# Substitutions in a minibinder against a Corynebacterium HNH endonuclease

The target is an HNH endonuclease from Corynebacterium, or possibly one domain of it.

Target sequence: MPHDVASKVVGRAGTLCEALPPASHCTGTAEVLHHRHLRSQGGKDTPSNLVHICTRCHDWIHNNPKDAADLGLIITRGRPSEKTKILRRSRWVTLSDDGEITPAGASEKASVVDQIDWGETTKWQL

Starting binder: NKEREIYKLLDQAARVAKKDPEEAFRLIKEAFKKFKKLQKSISPEEAKEILERVKIRLRTVVNPMIKNEDEEKLLKTLKKIMQ

In silico complex, binder last:
């Protein structure tokens, strides 16, 4: 894998798992690079085709391929990774090959959770 | 471990969010009480990491509940139970 691709994906993720599908038992910590379009099927080493995820989510994806495909965590033949939306950290997004994240579909509207003032919420115990 | 108790509650809330929203709210409230207690006993850096994982899970609970006109009420409910 090209070093610049791995660096973009790891930098995009920070330390946090990029997946968290429902019922995955996600640990939250990014540990492995997962190809959305599988290498055995011609998947490329590109930032739009890669996610940095925990081993629990990685195991879930491989044990639940149809469900994972519905979430964009697996891409089936004939779909470009840059144009295939993915459920990333509970938000629908598209991922670009330059490492950017763009809200997609229903997630384009701000989440109710994102509207909470978390600075105030975590500090108001005075 | 205390952070896993928080995640378990939120994962349970996500499983019942559509069919039993009141139970989901009760579970969110309990999870956030545990987070606030844990926040007092760990470093700010640890608390921030755990909070990010809490936010992600909370979206998983809340997103199935959203309808356009219900968002305002949902936000008020969440603010109240996380007080």
């Amino acid at each position: 894998m090209p070093h610049d691709v791995a660096s973009k994906v790891v930098g995009r993720a920070g330390t946090l798992c990029e997946a968290l599908p429902p019922a995955s038992h996600c640990t939250g910590t990014a540990e492995v690079l997962h190809h959305r379009h599988l290498r055995s099927q011609g998947g490329k080493d590109t930032p739009s085709n890669l996610v940095h995820i925990c081993t629990r989510c990685h195991d879930w994806i491989h044990n639940n391929p149809k469900d994972a495909a519905d979430l964009g965590l697996i891409i089936t033949r004939g779909r470009p990774s840059e144009k295939t939306k993915i459920l990333r950290r509970s938000r629908w997004v598209t991922l670009s090959d330059d490492g950017e994240i763009t809200p997609a579909g229903a997630s384009e509207k701000a989440s109710v959770v994102d509207q909470i003032d978390w600075g105030e919420t975590t500090k108001w115990q005075l | 471990n205390k952070e896993r108790e928080i995640y378990k509650l939120l994962d349970q809330a996500a499983r019942v969010a559509k069919k039993d929203p009141e139970e989901a709210f009760r579970l969110i409230k309990e999870a956030f009480k545990k987070f606030k207690k844990l926040q007092k006993s760990i470093s700010p850096e640890e608390a921030k990491e755990i909070l990010e994982r809490v936010k992600i899970r909370l979206r998983t609970v809340v997103n199935p509940m959203i309808k356009n006109e219900d968002e305002e009420k949902l936000l008020k409910t969440l603010k109240k139970i996380m007080q």

All structures and binding changes here are computed predictions, unconfirmed by measurement.

## Q39K

Binder Q39, in helix 2, hydrogen bonds to the backbone of target T122. Benchmarked against the starting design, which is the first parent, the Q39K variant ranks about equally for predicted binding.

The lysine only grazes target K123, and binder E71 stops packing against target K109. The original hydrogen bond goes at no apparent cost, so it probably contributes little. The parent stays.

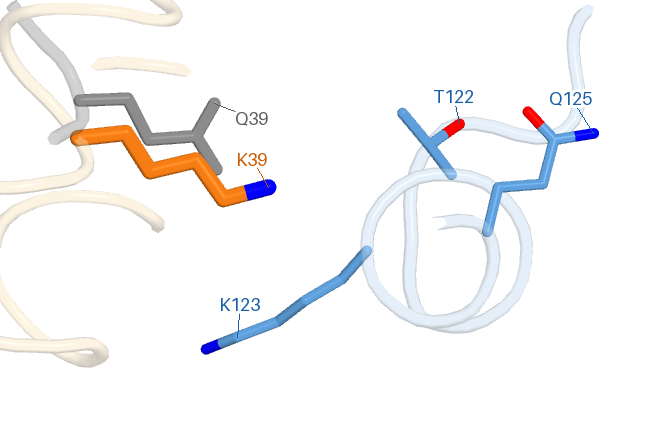
Q39K near target T122, K123 and Q125, with the old side chain in gray, the new one in orange and target residues in blue. Throughout, dashed lines are the polar contacts of just the one model drawn; the text follows the consensus of the predictions, so the two can differ.

## L75T

Binder L75, in helix 4, rests against target V112 and Q115. The modelled grip of the L75T variant neither tightens nor loosens appreciably.

The smaller, polar threonine just reaches target V112. Elsewhere, contacts with target T122 disappear, while binder F35 takes over target T121 and binder F32 picks up target L126. These gains may offset the losses. L75 is kept.

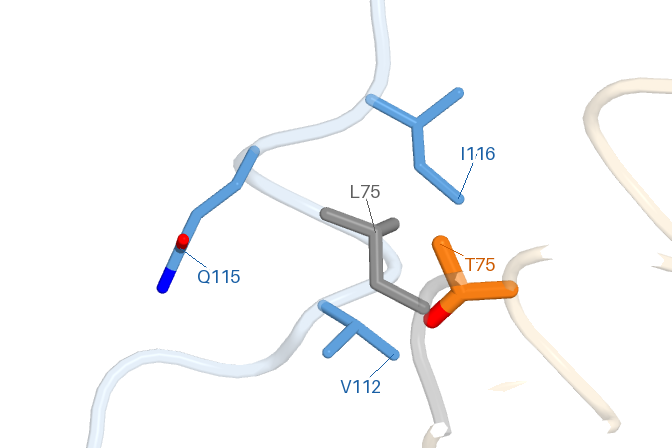
L75T beside target V112, Q115 and I116.

## M82G

Binder M82, at the end of helix 4, lies against target W118. In terms of predicted binding, M82G makes the binder inferior to the parent.

The variant has no reliable modelled pose, so its contacts cannot be read. Glycine removes the hydrophobic side chain and favors helices poorly, and either effect could be responsible.

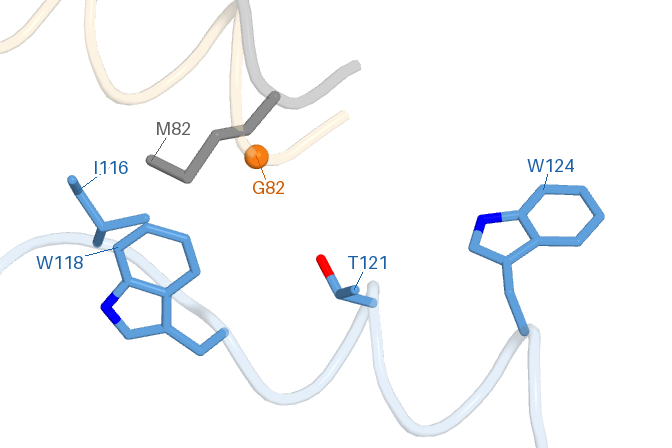
M82G with target I116, W118, T121 and W124.

## I56Y

In helix 3, binder I56 contacts target L20 and R89, and its backbone hydrogen bonds to target S90. If the binder acquires I56Y, the complex is expected to be less stable.

No trustworthy binding arrangement emerges. A plausible reading is that the long, rigid tyrosine does not fit a space that suits compact isoleucine.

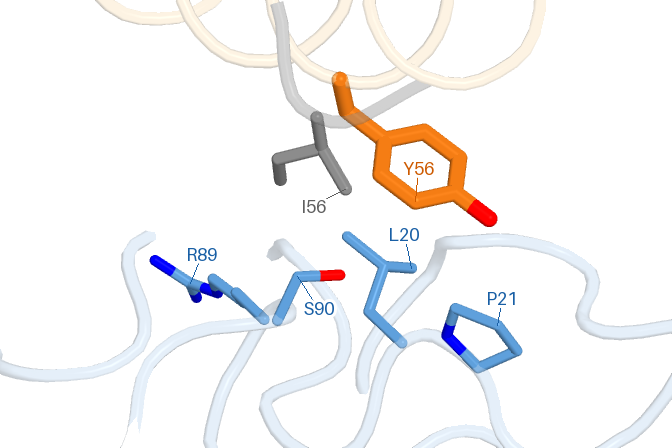
I56Y among target L20, P21, R89 and S90.

## F32R

Binder F32, in helix 2, sits against target W118, T121 and W124. Compared with the parent, the F32R variant ranks lower for predicted binding.

Its placement on the target is uncertain. Arginine brings a charge into a largely aromatic patch, where shedding its water probably costs more than it gains.

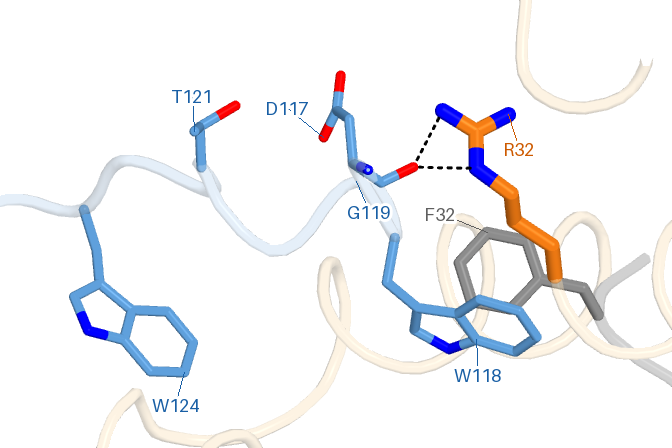
F32R with target D117, W118, G119, T121 and W124.

## Q39V

The parent is still the starting design, with binder Q39 bonded to the backbone of target T122. The predicted grip of the Q39V variant tightens.

Valine packs against target Q125 instead, while packing is lost between binder L51 and target T122, and between binder E71 and target K109. Since lysine makes little difference here, the benefit seems to come from a compact nonpolar group meeting the target's C-terminal end. Q39V becomes the parent.

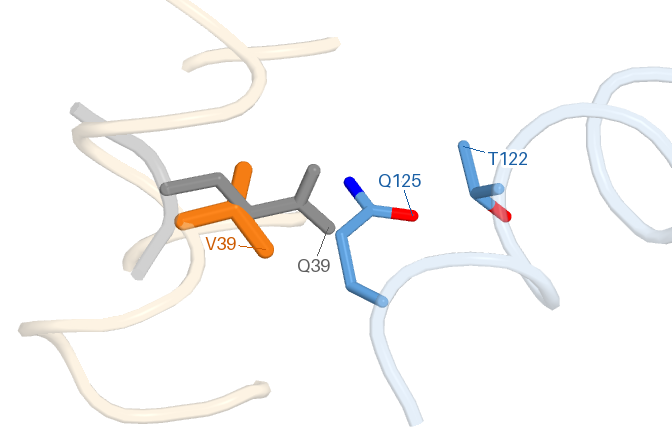
Q39V next to target T122 and Q125.

## V62A

Binder V62, in helix 3, presses on target V113. For computed binding, V62A makes the binder far superior to the parent.

Alanine only brushes target S111, V112 and V113, but other binder residues gain: T60 hydrogen bonds to target S90, L74 reaches target V112, and L78 reaches target V113. Binder R57 and R59 give up hydrogen bonds to the backbones of target C26 and R89, respectively, and the charge of binder R59 no longer sits close to that of target R91.

The smaller side chain probably lets helices 3 and 4 settle more snugly on the target, so trimming one contact can improve those around it. Q39V+V62A is now the parent.

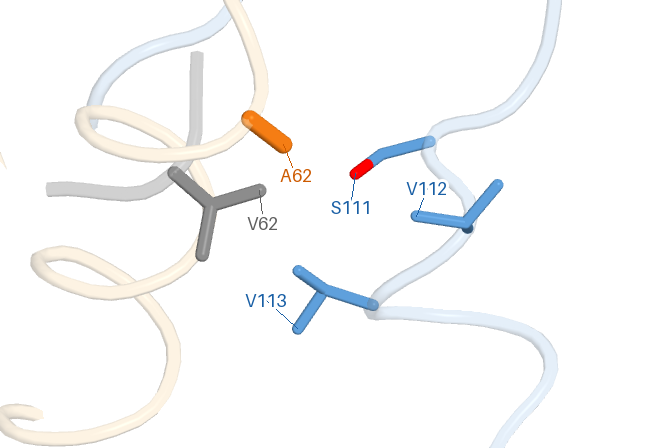
V62A facing target S111, V112 and V113.

## F32W

In this parent, binder F32 touches target W118 and W124. With F32W, the complex is predicted to be far less stable.

Tryptophan contacts target W118, T121 and T122 but leaves W124. Binder K40 and I42 also lose their hydrogen bonds to target W124 and Q125, respectively. The larger ring appears to displace the target's C-terminal end. Together with F32R, this suggests that the site selects for size as well as nonpolar character.

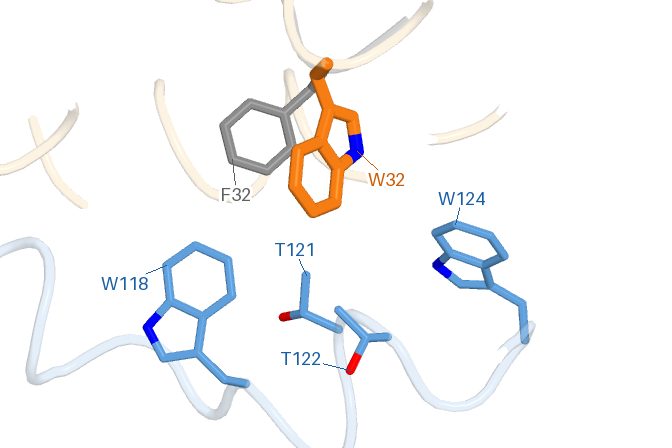
F32W with target W118, T121, T122 and W124.

## E71H

Binder E71, in helix 4, forms a salt bridge with target K109 and leans on target V112. Set against the parent, the E71H variant ranks far lower for predicted binding.

Histidine keeps only a glancing contact with target V112, and the bond from binder T60 to target S90 disappears. Being mostly neutral, histidine is probably a poor replacement for a carboxylate facing a lysine.

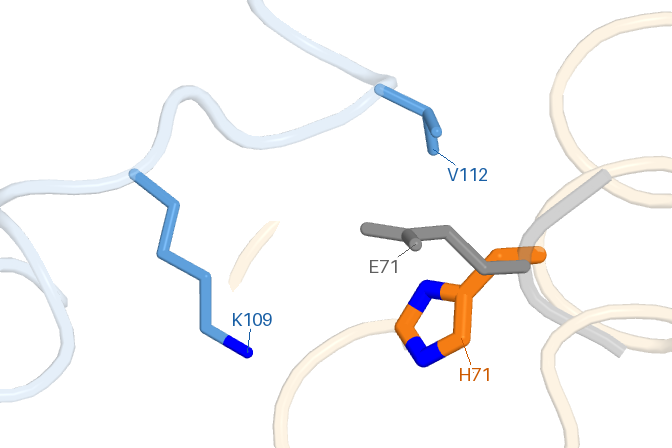
E71H beside target K109 and V112.

## M82L

Binder M82 now nestles among target I116, W118, E120, T121 and W124, with its backbone hydrogen bonded to target K123. The modelled grip of the M82L variant loosens sharply.

Leucine keeps all of these except target T121. Further along helix 4, binder E71 loses its salt bridge, binder L75 leaves target Q115, and binder L78 trades target V113 for W118. Given the glycine result too, the pocket seems to need a long, flexible side chain, and branched leucine may shift the helix.

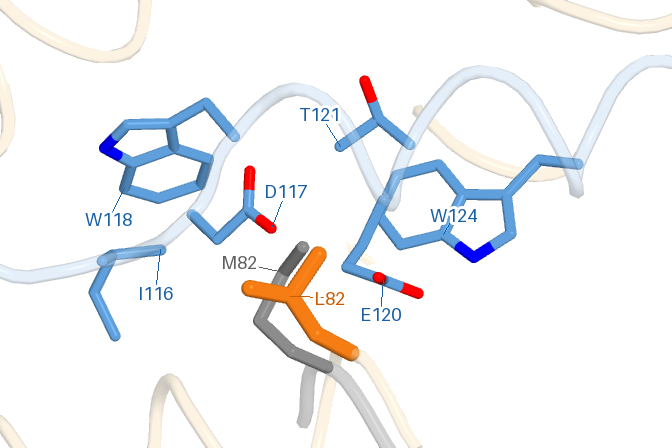
M82L among target I116, D117, W118, E120, T121 and W124.

## R59Y

Binder R59, in helix 3, lies along target R91 and V113 and makes a salt bridge with target D114. As far as predicted binding goes, R59Y leaves the binder far inferior to the parent.

Tyrosine touches target L20, R89, S111, V113 and D114. It hydrogen bonds to target D114 and, through its backbone, to target S90. However, the salt bridge is gone, as are the bonds from binder I56 and T60 to target S90. Broader contact apparently cannot replace that charge pairing and polar network.

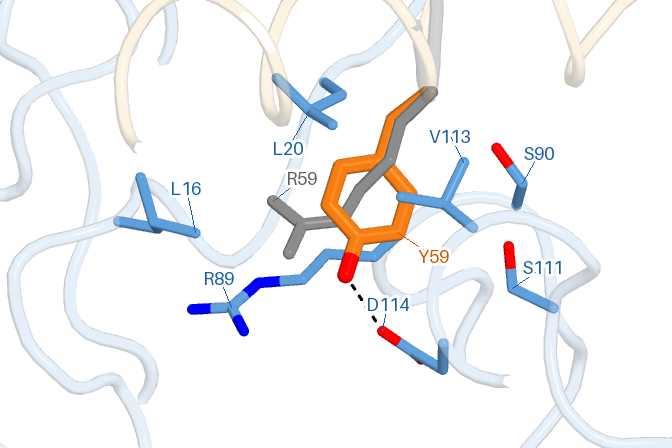
R59Y, with the old binder laid onto the new pose, near target L16, L20, R89, S90, S111, V113 and D114.

## V39A

Binder V39 packs against target W124 and Q125, and its backbone hydrogen bonds to the latter. Should the binder acquire V39A, the complex is expected to be much less stable.

Alanine retains the backbone bond and the contact with target W124, but not the packing on target Q125. Binder K40's hydrogen bond and binder E71's salt bridge are also lost. A methyl group is probably too small to hold this end of the target in place.

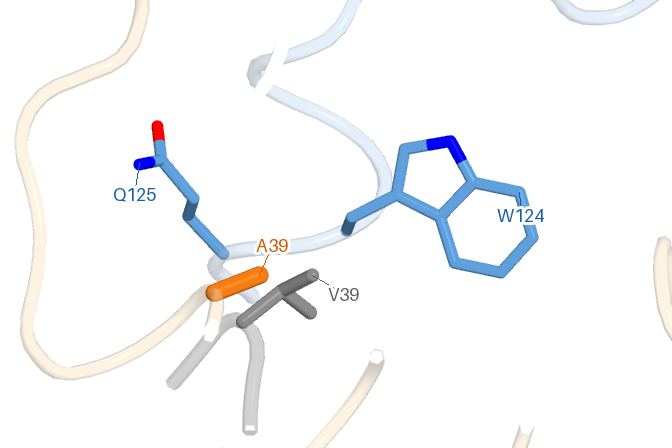
V39A against target W124 and Q125.

## I66L

Binder I66, in the loop before helix 4, makes only marginal contact with target A106. Relative to the parent, the I66L variant ranks far lower for computed binding.

Leucine has no persistent target contact. Binder E71 loses its salt bridge, and binder R59 approaches the like-charged target R91. Altered branching might reshape the loop, though the local contacts hardly explain so large a drop.

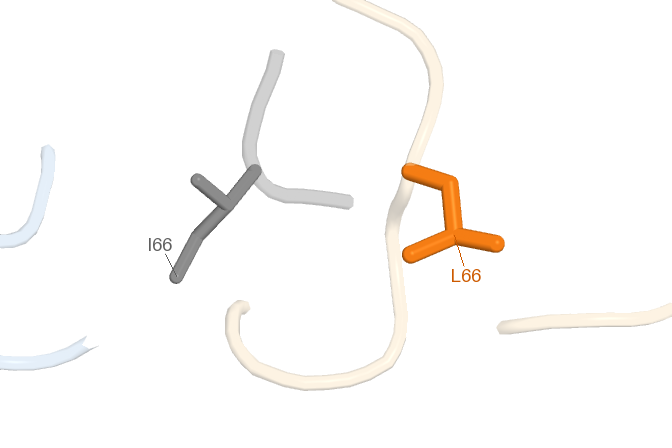
I66L, with the old binder laid onto the new pose and no target residue close enough to draw.

## V39M

This substitution lengthens binder V39, which sits against target W124 and Q125. The predicted grip of the V39M variant loosens greatly.

Methionine keeps valine's contacts and adds target T121. Yet binder K40 loses its bond to the backbone of target W124, and binder R59 nears the charge of target R91, both as with alanine. Valine's size and shape may be what lets the neighboring bond form.

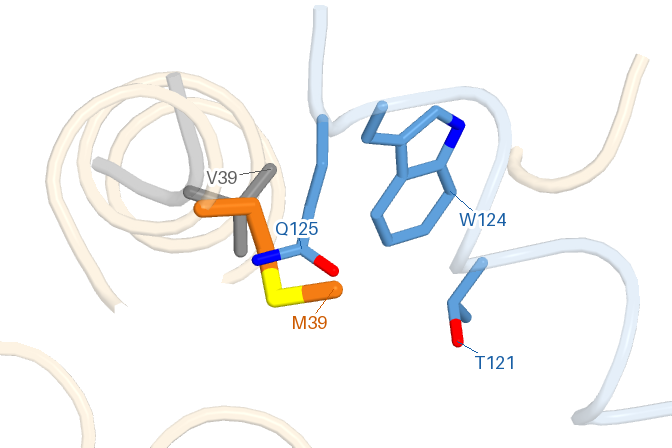
V39M with target T121, W124 and Q125.

## E72K

Binder E72, in helix 4, has no lasting contact with the target. In predicted binding, E72K makes the binder far inferior to the parent.

Lysine has no lasting contact either, and the only change is that binder R59 comes near the positive charge of target R91. The charge reversal could act at a distance, but the contacts do not account for the size of the effect.

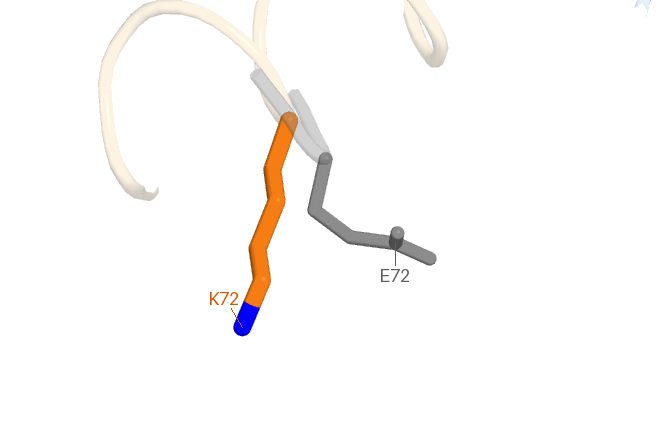
E72K, with no target residue near enough to be shown.

## D11N

Binder D11, in helix 1, lightly touches target S24. Once the binder carries D11N, the modelled complex is far less stable.

Asparagine makes no consistent target contact. In helix 3, binder R53 leaves target G28, binder I56 loses its bond to target S90, and binder R59 stops packing on target R91. The aspartate's charge may help position this arginine-rich helix, although that is speculative.

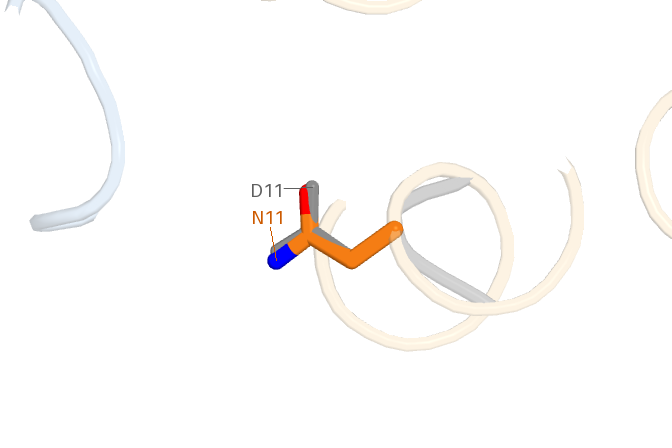
D11N, with the old binder laid onto the new pose and no target residue within drawing range.

## K40F

Binder K40, in helix 2, hydrogen bonds to the backbone of target W124. Benchmarked against the parent, the K40F variant ranks far lower for predicted binding.

Phenylalanine rests on target Q125 but cannot donate that bond. Binder I81 also leaves target W124, and binder M82 leaves target I116 and T121. The lysine probably pins the target's C-terminal segment where the end of helix 4 can reach it.

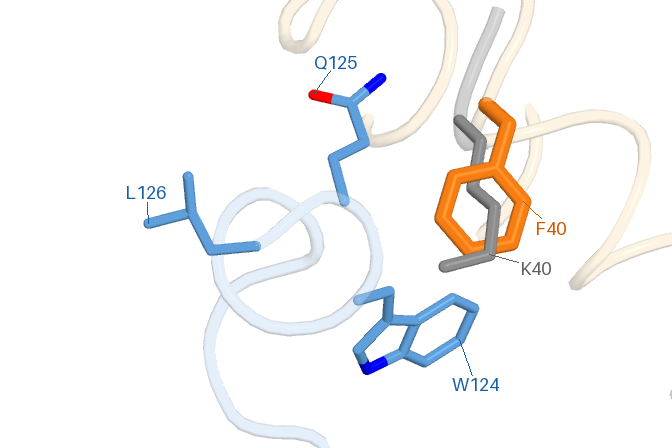
K40F beside target W124, Q125 and L126.

## The final design and what the target wants

The best design overall is Q39V+V62A, predicted to bind far better than the start and modelled with a confident interface.

Final sequence: NKEREIYKLLDQAARVAKKDPEEAFRLIKEAFKKFKKLVKSISPEEAKEILERVKIRLRTVANPMIKNEDEEKLLKTLKKIMQ

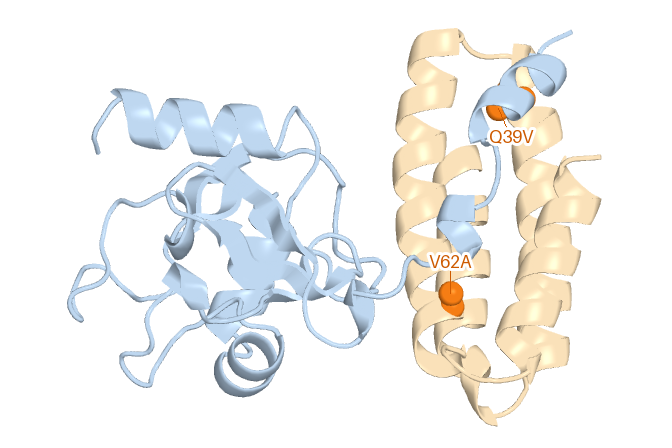
The whole final complex, with the target in pale blue, the binder in pale orange and the Q39V and V62A side chains as orange spheres.

The predictions favor a closely fitted hydrophobic surface around the target's C-terminal region. Binder F32 and M82 each meet both target W118 and W124, supported by binder L51, K55 and L58 at the former and F35, K36, V39 and I81 at the latter. Binder L74, L75 and L78 cover the patch formed by target V112, V113 and I116, while binder I56 fits against target L20 and R89.

Size matters as much as hydrophobicity. Among the residues tried, the predictions prefer phenylalanine at binder position 32, valine at 39, isoleucine at 56, methionine at 82, and a small alanine at 62 that seems to let its neighbors close in.

They also favor specific polar partners around this surface: binder R59 with target D114, binder E71 with target K109, and binder K40 with the backbone of target W124. Binder T60, N63 and the backbone of I56 add hydrogen bonds to target S90.

The changes to avoid, by these predictions, are extra bulk at binder positions 32, 39 and 56, a charge at 32, shorter side chains at 39 and 82, and rings in place of the charged anchors. Binder D11, I66 and E72 are also best retained, though they hardly touch the target, if at all. Every substitution tried on the final design fares far worse in prediction, even at these peripheral sites, so some of those penalties may reflect a sensitive modelled pose more than the chemistry of one residue.